The target is a ketosteroid isomerase-like protein from Sphingomonadales.

Target sequence: MRHAEDLAGINAALACYVDGVNQRDAALWASSWDEEAEWRLFDPEPVRGREAIVAAWTAAMADFPFVVMHATQGQVLVEGDEAQGRSYTSEVAETADGRHLRVWGCYVDRYRKRNGVWRFSSRTFSILKSEDHSS

Starting antibody Fv, with heavy and light chains each numbered sequentially: VH: QVQLVQSGAEVKKPGSSVKVSCKASGGSFSLYRFNWVRQAPGQGLEWMGGILFLFDITNYAQKFQGRVTITADKSTSTAYMELSSLRSEDTAVYYCAREFYYGDAPVGGMDVWGQGTTVTVSS VL: QSVLTQPPSASGTPGQRVTISCSGSSSNTGLDGINWYQQLPGTAPKLLIYDNNKRPSGVPDRFSGSKSGTSASLAISGLQSEDEADYYCAALITKGRKTVFGGGIKLTVL

Predicted starting complex, target first:
Amino acid sequence: MRHAEDLAGINAALACYVDGVNQRDAALWASSWDEEAEWRLFDPEPVRGREAIVAAWTAAMADFPFVVMHATQGQVLVEGDEAQGRSYTSEVAETADGRHLRVWGCYVDRYRKRNGVWRFSSRTFSILKSEDHSS
Amino acid sequence: QVQLVQSGAEVKKPGSSVKVSCKASGGSFSLYRFNWVRQAPGQGLEWMGGILFLFDITNYAQKFQGRVTITADKSTSTAYMELSSLRSEDTAVYYCAREFYYGDAPVGGMDVWGQGTTVTVSS
Amino acid sequence: QSVLTQPPSASGTPGQRVTISCSGSSSNTGLDGINWYQQLPGTAPKLLIYDNNKRPSGVPDRFSGSKSGTSASLAISGLQSEDEADYYCAALITKGRKTVFGGGIKLTVL
Repeated sequence: MRHAEDLAGINAALACYVDGVNQRDAALWASSWDEEAEWRLFDPEPVRGREAIVAAWTAAMADFPFVVMHATQGQVLVEGDEAQGRSYTSEVAETADGRHLRVWGCYVDRYRKRNGVWRFSSRTFSILKSEDHSS
Repeated sequence: QVQLVQSGAEVKKPGSSVKVSCKASGGSFSLYRFNWVRQAPGQGLEWMGGILFLFDITNYAQKFQGRVTITADKSTSTAYMELSSLRSEDTAVYYCAREFYYGDAPVGGMDVWGQGTTVTVSS
Repeated sequence: QSVLTQPPSASGTPGQRVTISCSGSSSNTGLDGINWYQQLPGTAPKLLIYDNNKRPSGVPDRFSGSKSGTSASLAISGLQSEDEADYYCAALITKGRKTVFGGGIKLTVL
């Protein structure tokens, strides 16, 4: 029963992330992140901390007048109040300067439970495939 | 009309530093890595490094690690490259070029280039 | 030793199809996509091909790219005198997100 509740909480964090993107809801998107989370974009350093992560995301979203994200939870391993796993994304995006993109990605994720709530403690994104449909 | 306009030519003495600017206009800036690529007379293109402007993330070619500093000023949409301890072999044209990033991966190559900045190092 | 190797020169006559090559080593797992750049004399480089075979808007369809294993090719059909230029391949090395250029190939139109 506890394992099923943990999996449901982890799925809820992913749902907040995805719905935050699709509804352009920064508060909902921010709720998916642990306060001390890391968003790993490039070597050598991640973006550190929820506040910085949300600021960066908000600025980036201004360059996507249209975006839709679908995600599927992959395999997850839960160990106490920590978890790790993968999730897979499918995105359609239009950029402010006229790019039309279809992107399939994979997140390698770590999660942490604090006060009964699961959130991302780190996310590392990589592209599996992209298509540029700009004319 | 996206444009990258670079600062003017420089003549420098060995041992000094040079700072080249690259001002972007007419388009999106935040999701791009701004690359610095140099070309010595009669030679090929050589990547020096770049900065992903939104996240302030830099990457440097190993050859230039410790001598090059790449920075950006979001308020002016301007990237900078500073090369220190100049030698005669640093005489080159220095280009900036933007490259779109989606997450951690480039998409679409270096699609817009600046006009180039000639740096001459002579005693 | 260069990560991307190009022959130093190539030539053709107007109307011909020419192919320009770019070879990486088998140890370069970061060759996710090859980009091609044209540099006319005295000018900045211009993007011709990205992601192995895609053309940006404004690049004529007589330019085409392909990749097989560690080897990439740029083909120019219907060769014209204005195609006389230097051509560079480029790729990303994923560790450290570092870009590398090939040595360049000078194309002469006879």

All structures and outcomes here are computed predictions, with no experiment behind them.

## Heavy S30N

The first candidate replaces heavy S30, in CDR-H1, with asparagine. The starting antibody cannot be placed reliably on the target, so the serine has no contacts to describe. The mutant is predicted to bind more tightly and becomes the current lead. Heavy N30 hydrogen-bonds to the backbone of target A59 and rests against target D63, bonding to it through both side chain and backbone. The longer amide probably anchors the loop by bridging these two helical residues.

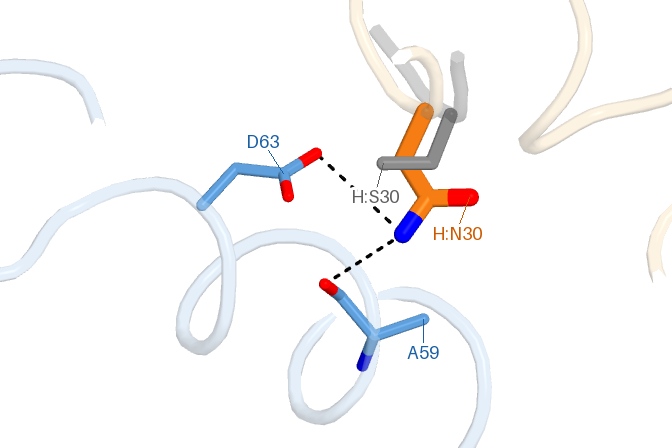
Heavy S30N beside target A59 and D63, with the old side chain gray, the new one orange and target residues blue. Throughout, dashed lines are the polar contacts of just the one model drawn; only those that persist from model to model count as bonds in the text.

## Light T99W

Light T99 in CDR-L3, which makes no consistent contact with the target, becomes tryptophan. The candidate is inferior by the score, so threonine stays. The complex loses its defined arrangement, leaving no contacts to interpret. Perhaps the bulky indole disturbs neighbouring loops.

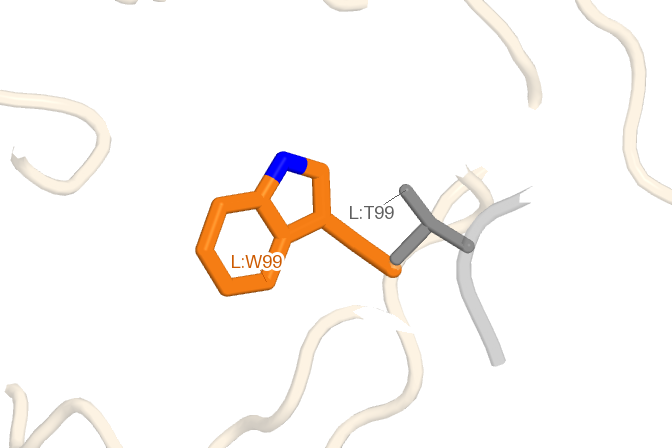
Light T99W, with no target residue near enough to draw.

## Heavy D104N

In CDR-H3, heavy D104 lies against target F42. Changing it to asparagine is predicted to be helpful, and the mutation is carried forward. Heavy N104 keeps that contact, adds one with target L41, and hydrogen-bonds to the backbones of target L41 and F125. Heavy L31 also settles against target D63. The likely advantage is that asparagine keeps the shape of aspartate while shedding a charge that is costly to bury and gaining a hydrogen-bond donor.

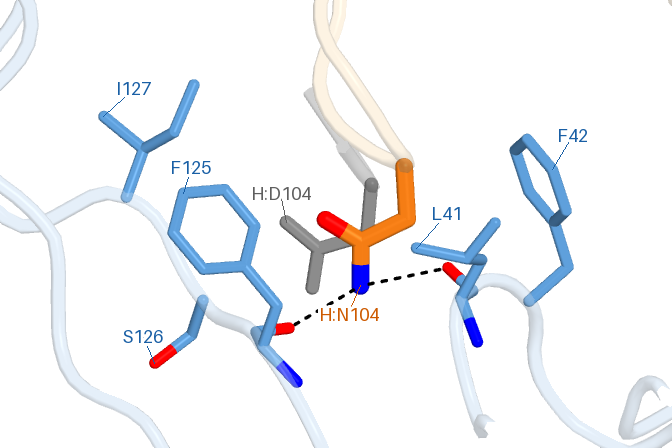
Heavy D104N with target L41, F42, F125, S126 and I127.

## Heavy S28T

Heavy S28 in CDR-H1 hydrogen-bonds to target D63, and threonine adds a methyl group beside its hydroxyl. The mutation is predicted to be harmless but brings no gain, so the current lead keeps serine. Heavy T28 loses the bond and only grazes target D63, A96 and D97. That bond may be dispensable because neighbouring heavy residues also engage the aspartate.

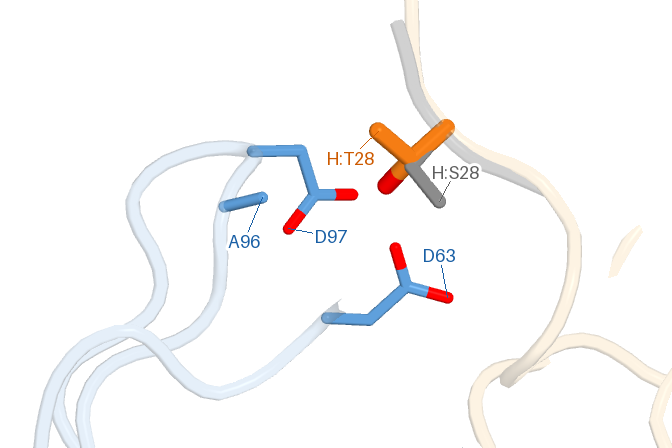
Heavy S28T with target D63, A96 and D97.

## Heavy V107Q

Glutamine now replaces heavy V107, a CDR-H3 residue in glancing contact with target R99, L101, S130 and D132. This candidate is predicted to bind far more weakly and is dropped. No dependable binding mode remains. Such light contacts hardly explain so large a loss, but a branched, nonpolar side chain may support the loop in a way that flexible, polar glutamine cannot.

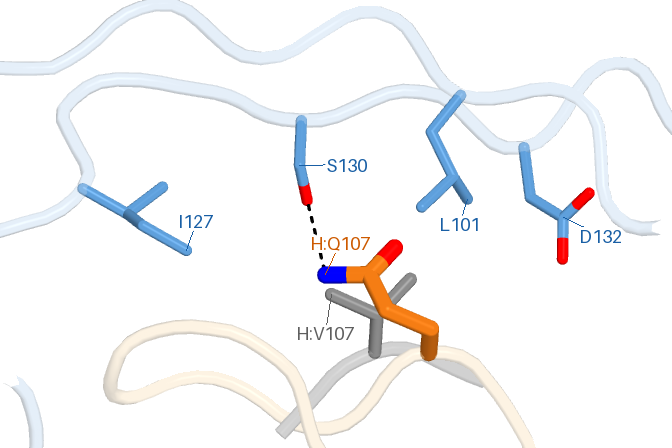
Heavy V107Q with target L101, I127, S130 and D132.

## Heavy N30Y

Heavy N30, which in the current lead sits against target D63 and hydrogen-bonds to it, becomes tyrosine. By the score the result is far inferior, and asparagine is retained. The antibody no longer docks convincingly. The ring is probably too large for this spot on the helix, and its hydroxyl too distant to replace the amide's bonds.

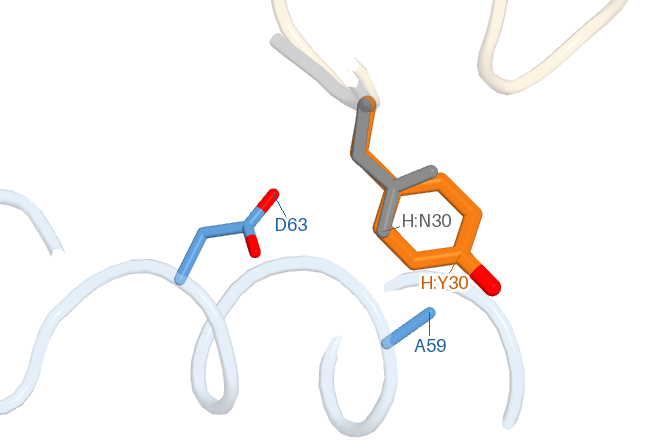
Heavy N30Y with target A59 and D63.

## Heavy N104A

Alanine trims back heavy N104, which contacts target L41 and F42 and bonds to the backbones of target L41 and F125. The mutation is predicted to be very harmful and is discarded. The position of the antibody becomes uncertain. Since alanine is also neutral, removing the original aspartate's charge seems insufficient: the amide itself appears to matter.

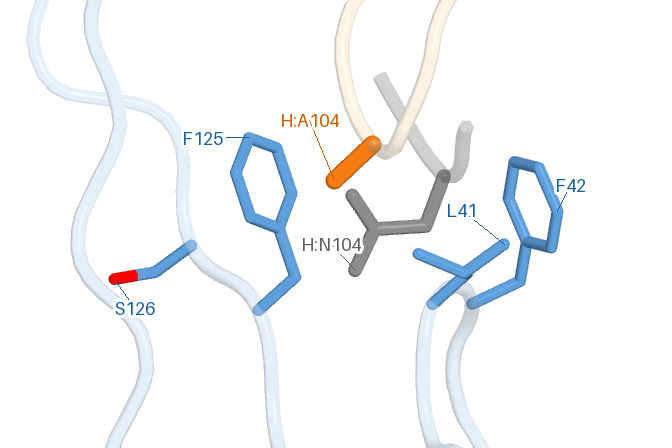
Heavy N104A with target L41, F42, F125 and S126.

## Heavy V107I

Heavy V107, still brushing target R99, L101, S130 and D132, grows by one carbon to isoleucine. Tighter binding is predicted, making this candidate the current lead. Heavy I107 only skims target R99, S130 and D132, so the contacts offer no clear explanation. Taken with the glutamine result, this suggests a preference for a branched hydrophobic residue, with isoleucine perhaps filling the space better.

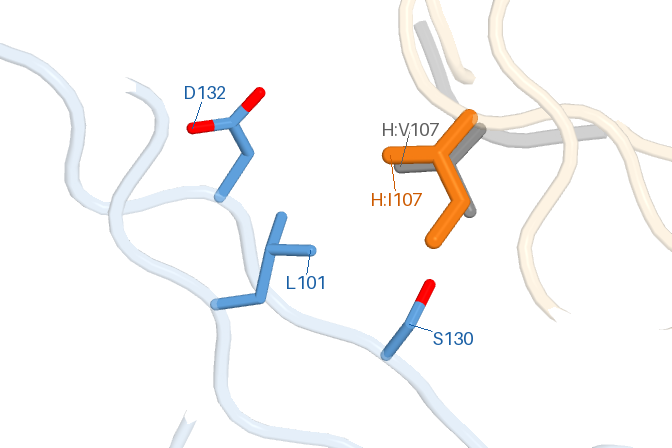
Heavy V107I with target L101, S130 and D132.

## Heavy S28T alongside heavy I107

Threonine again replaces heavy S28, which still hydrogen-bonds to target D63. The candidate is about level with the current lead by the score, and serine stays. Heavy T28 makes only marginal contact with target D63, A96 and D97. A hydrogen bond from heavy N30 to target D63 also disappears, as does a backbone bond between heavy N104 and target L41. The modelled interface apparently tolerates some rearrangement of its bonds.

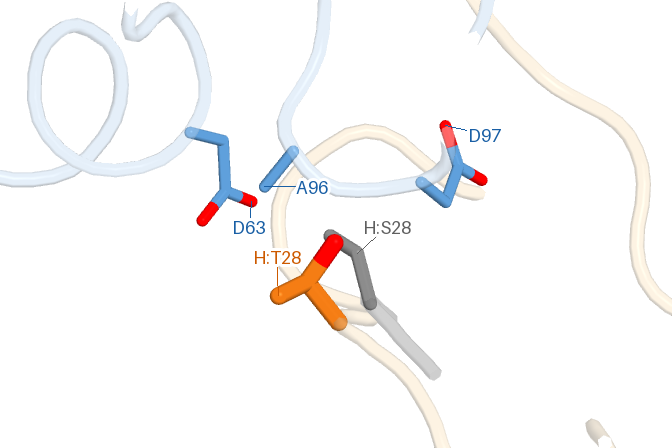
Heavy S28T with target D63, A96 and D97.

## Heavy F100L

Heavy F100 in CDR-H3 presses against target T95, R99 and L101. With leucine in its place, the antibody is predicted to bind more tightly and takes over as the current lead.

Of those partners, heavy L100 keeps only target R99. Elsewhere, heavy V2 meets target D97, heavy S28 closes against target D63, and the backbone of heavy F29 bonds to that same aspartate. In exchange, heavy Y32 loses its bond to target D97, heavy L54 leaves target A59, and heavy Y102 leaves target L101. The smaller side chain may let the antibody reseat itself with CDR-H1 better placed.

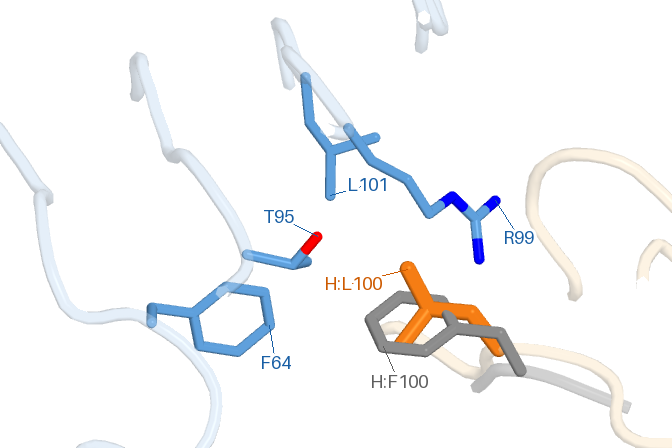
Heavy F100L with target F64, T95, R99 and L101.

## Heavy L31Y

This candidate puts tyrosine at heavy L31, a CDR-H1 residue that nestles among target F42, A60 and F64 while its backbone bonds to target D63. Predicted binding is much weaker, so leucine remains. Heavy Y31 preserves those interactions and also leans on target D63. Heavy L54 gains contact with target A59 and A60, and heavy L100 with target F64. However, heavy N30 loses a bond to target D63, and heavy V2 parts from target D97. The larger ring may shift the antibody into a poorer fit despite the added contacts.

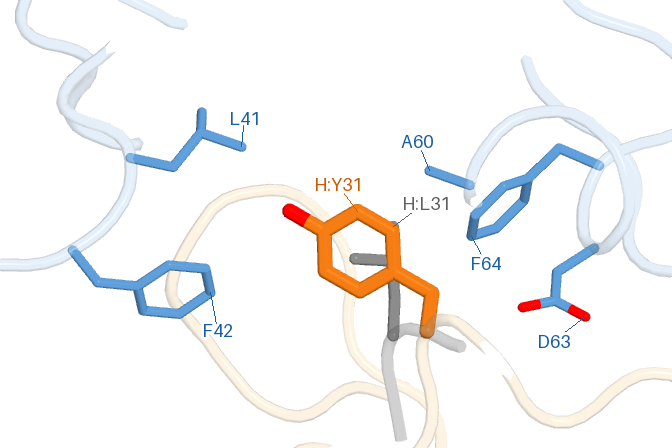
Heavy L31Y with target L41, F42, A60, D63 and F64.

## Heavy L31N

The same heavy L31, seated against target F42, A60 and F64, is changed to asparagine. The mutation is predicted to be harmful and is not kept. Heavy N31 adds hydrogen bonds to target D63 and the backbone of target A60, but abandons both phenylalanines. Heavy S28 and N30 also lose bonds to target D63, as does heavy N104 to the backbone of target D43. The new polar interactions seem a poor trade for leucine's fit against the aromatic patch.

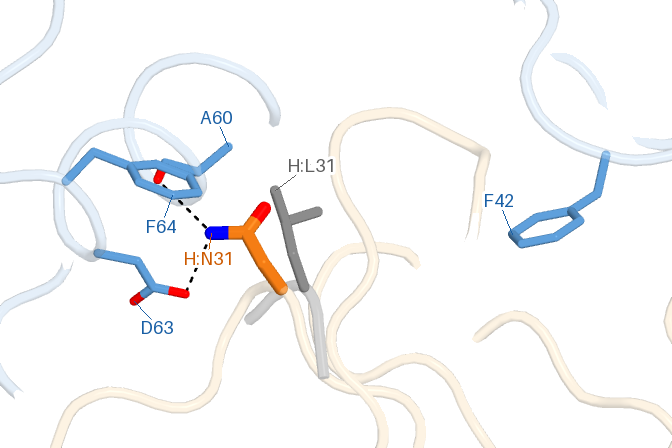
Heavy L31N with target F42, A60, D63 and F64.

## Heavy L52F

In CDR-H2, heavy L52 touches target F42 and is enlarged to phenylalanine. The candidate is far inferior by the score, leaving the current lead unchanged. Heavy F52 finds no new partner. Heavy N30 and L31 gain packing with target D63, and heavy L31 reaches target T95, but heavy F29 loses its backbone bond to target D63. Heavy N30 also lifts from target A59, and heavy V2 from target D97. Extra bulk here plausibly displaces the adjacent CDR-H1.

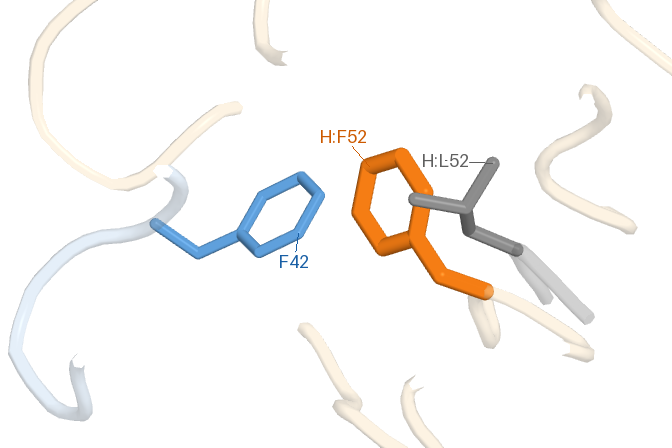
Heavy L52F with target F42.

## Light R97Y

Light R97 in CDR-L3 has no persistent partner on the target. Replacing it with tyrosine is predicted to make the antibody bind far more weakly, and arginine stays. Light Y97 rests on target D43, and heavy L54 reaches target A59. Meanwhile, heavy N104 loses its contact with target F42 and its bonds to the side chain and backbone of target D43. The tyrosine probably crowds out a more valuable interaction.

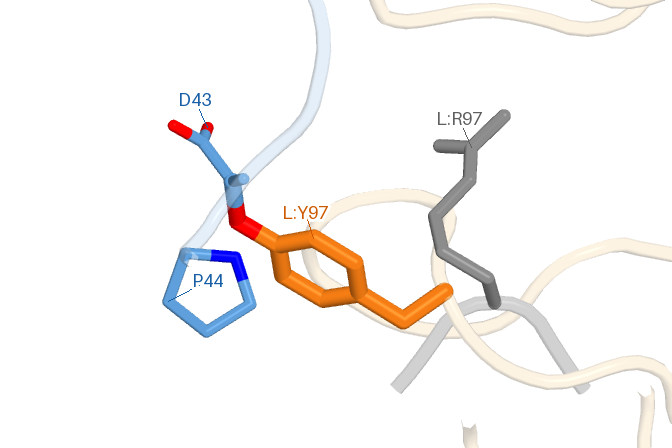
Light R97Y with target D43 and P44.

## What this target wants

The best design carries heavy S30N + F100L + D104N + V107I, with the light chain unchanged. It is predicted to bind far more tightly than the start, although confidence in its modelled interface is only moderate.

Final sequence: VH: QVQLVQSGAEVKKPGSSVKVSCKASGGSFNLYRFNWVRQAPGQGLEWMGGILFLFDITNYAQKFQGRVTITADKSTSTAYMELSSLRSEDTAVYYCARELYYGNAPIGGMDVWGQGTTVTVSS VL: QSVLTQPPSASGTPGQRVTISCSGSSSNTGLDGINWYQQLPGTAPKLLIYDNNKRPSGVPDRFSGSKSGTSASLAISGLQSEDEADYYCAALITKGRKTVFGGGIKLTVL

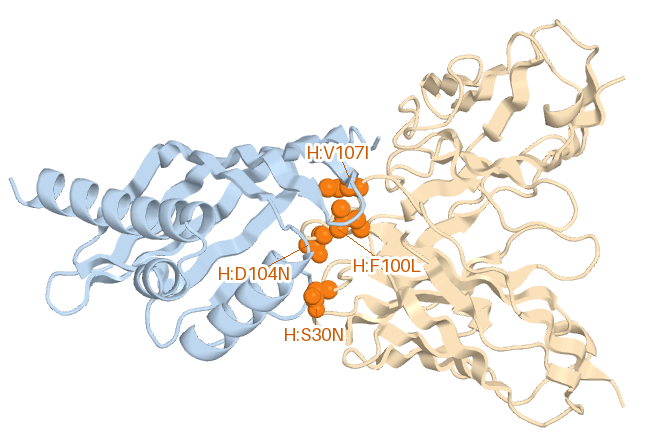
The final complex, with the target pale blue, the binder pale orange and side chains that differ from the start as orange spheres.

The predictions favor compact amides at two positions. Heavy N30 bridges target A59 and D63, supported by backbone bonds from CDR-H1. Heavy N104 engages the target loop from L41 to D43, though its exact partners vary between models, and it ends up bonded to target D43.

Medium-sized aliphatic residues are favored at heavy L31 against target F42, A60 and F64, at heavy L52 against target F42, and at heavy L100 against target R99. The same holds for heavy I107, which in the final model lies against target I127 and S130.

Several untested positions also carry the modelled interface. Heavy F55, I57 and Y101 surround target F42, while heavy Y102 contacts target F64, V103, F125 and I127 and bonds to target E91. Heavy R98 and D111 form salt bridges with target D97 and R99, respectively. Light Y50, K54 and S57 meet the target's C-terminal stretch.

The predictions argue against aromatic rings at heavy positions 30, 31, 52 and 100 or light positions 97 and 99, against polar replacements at heavy 31 and 107, and against removing the amide at heavy 104. They favor side chains that fit without unsettling their neighbours over those that simply add contacts.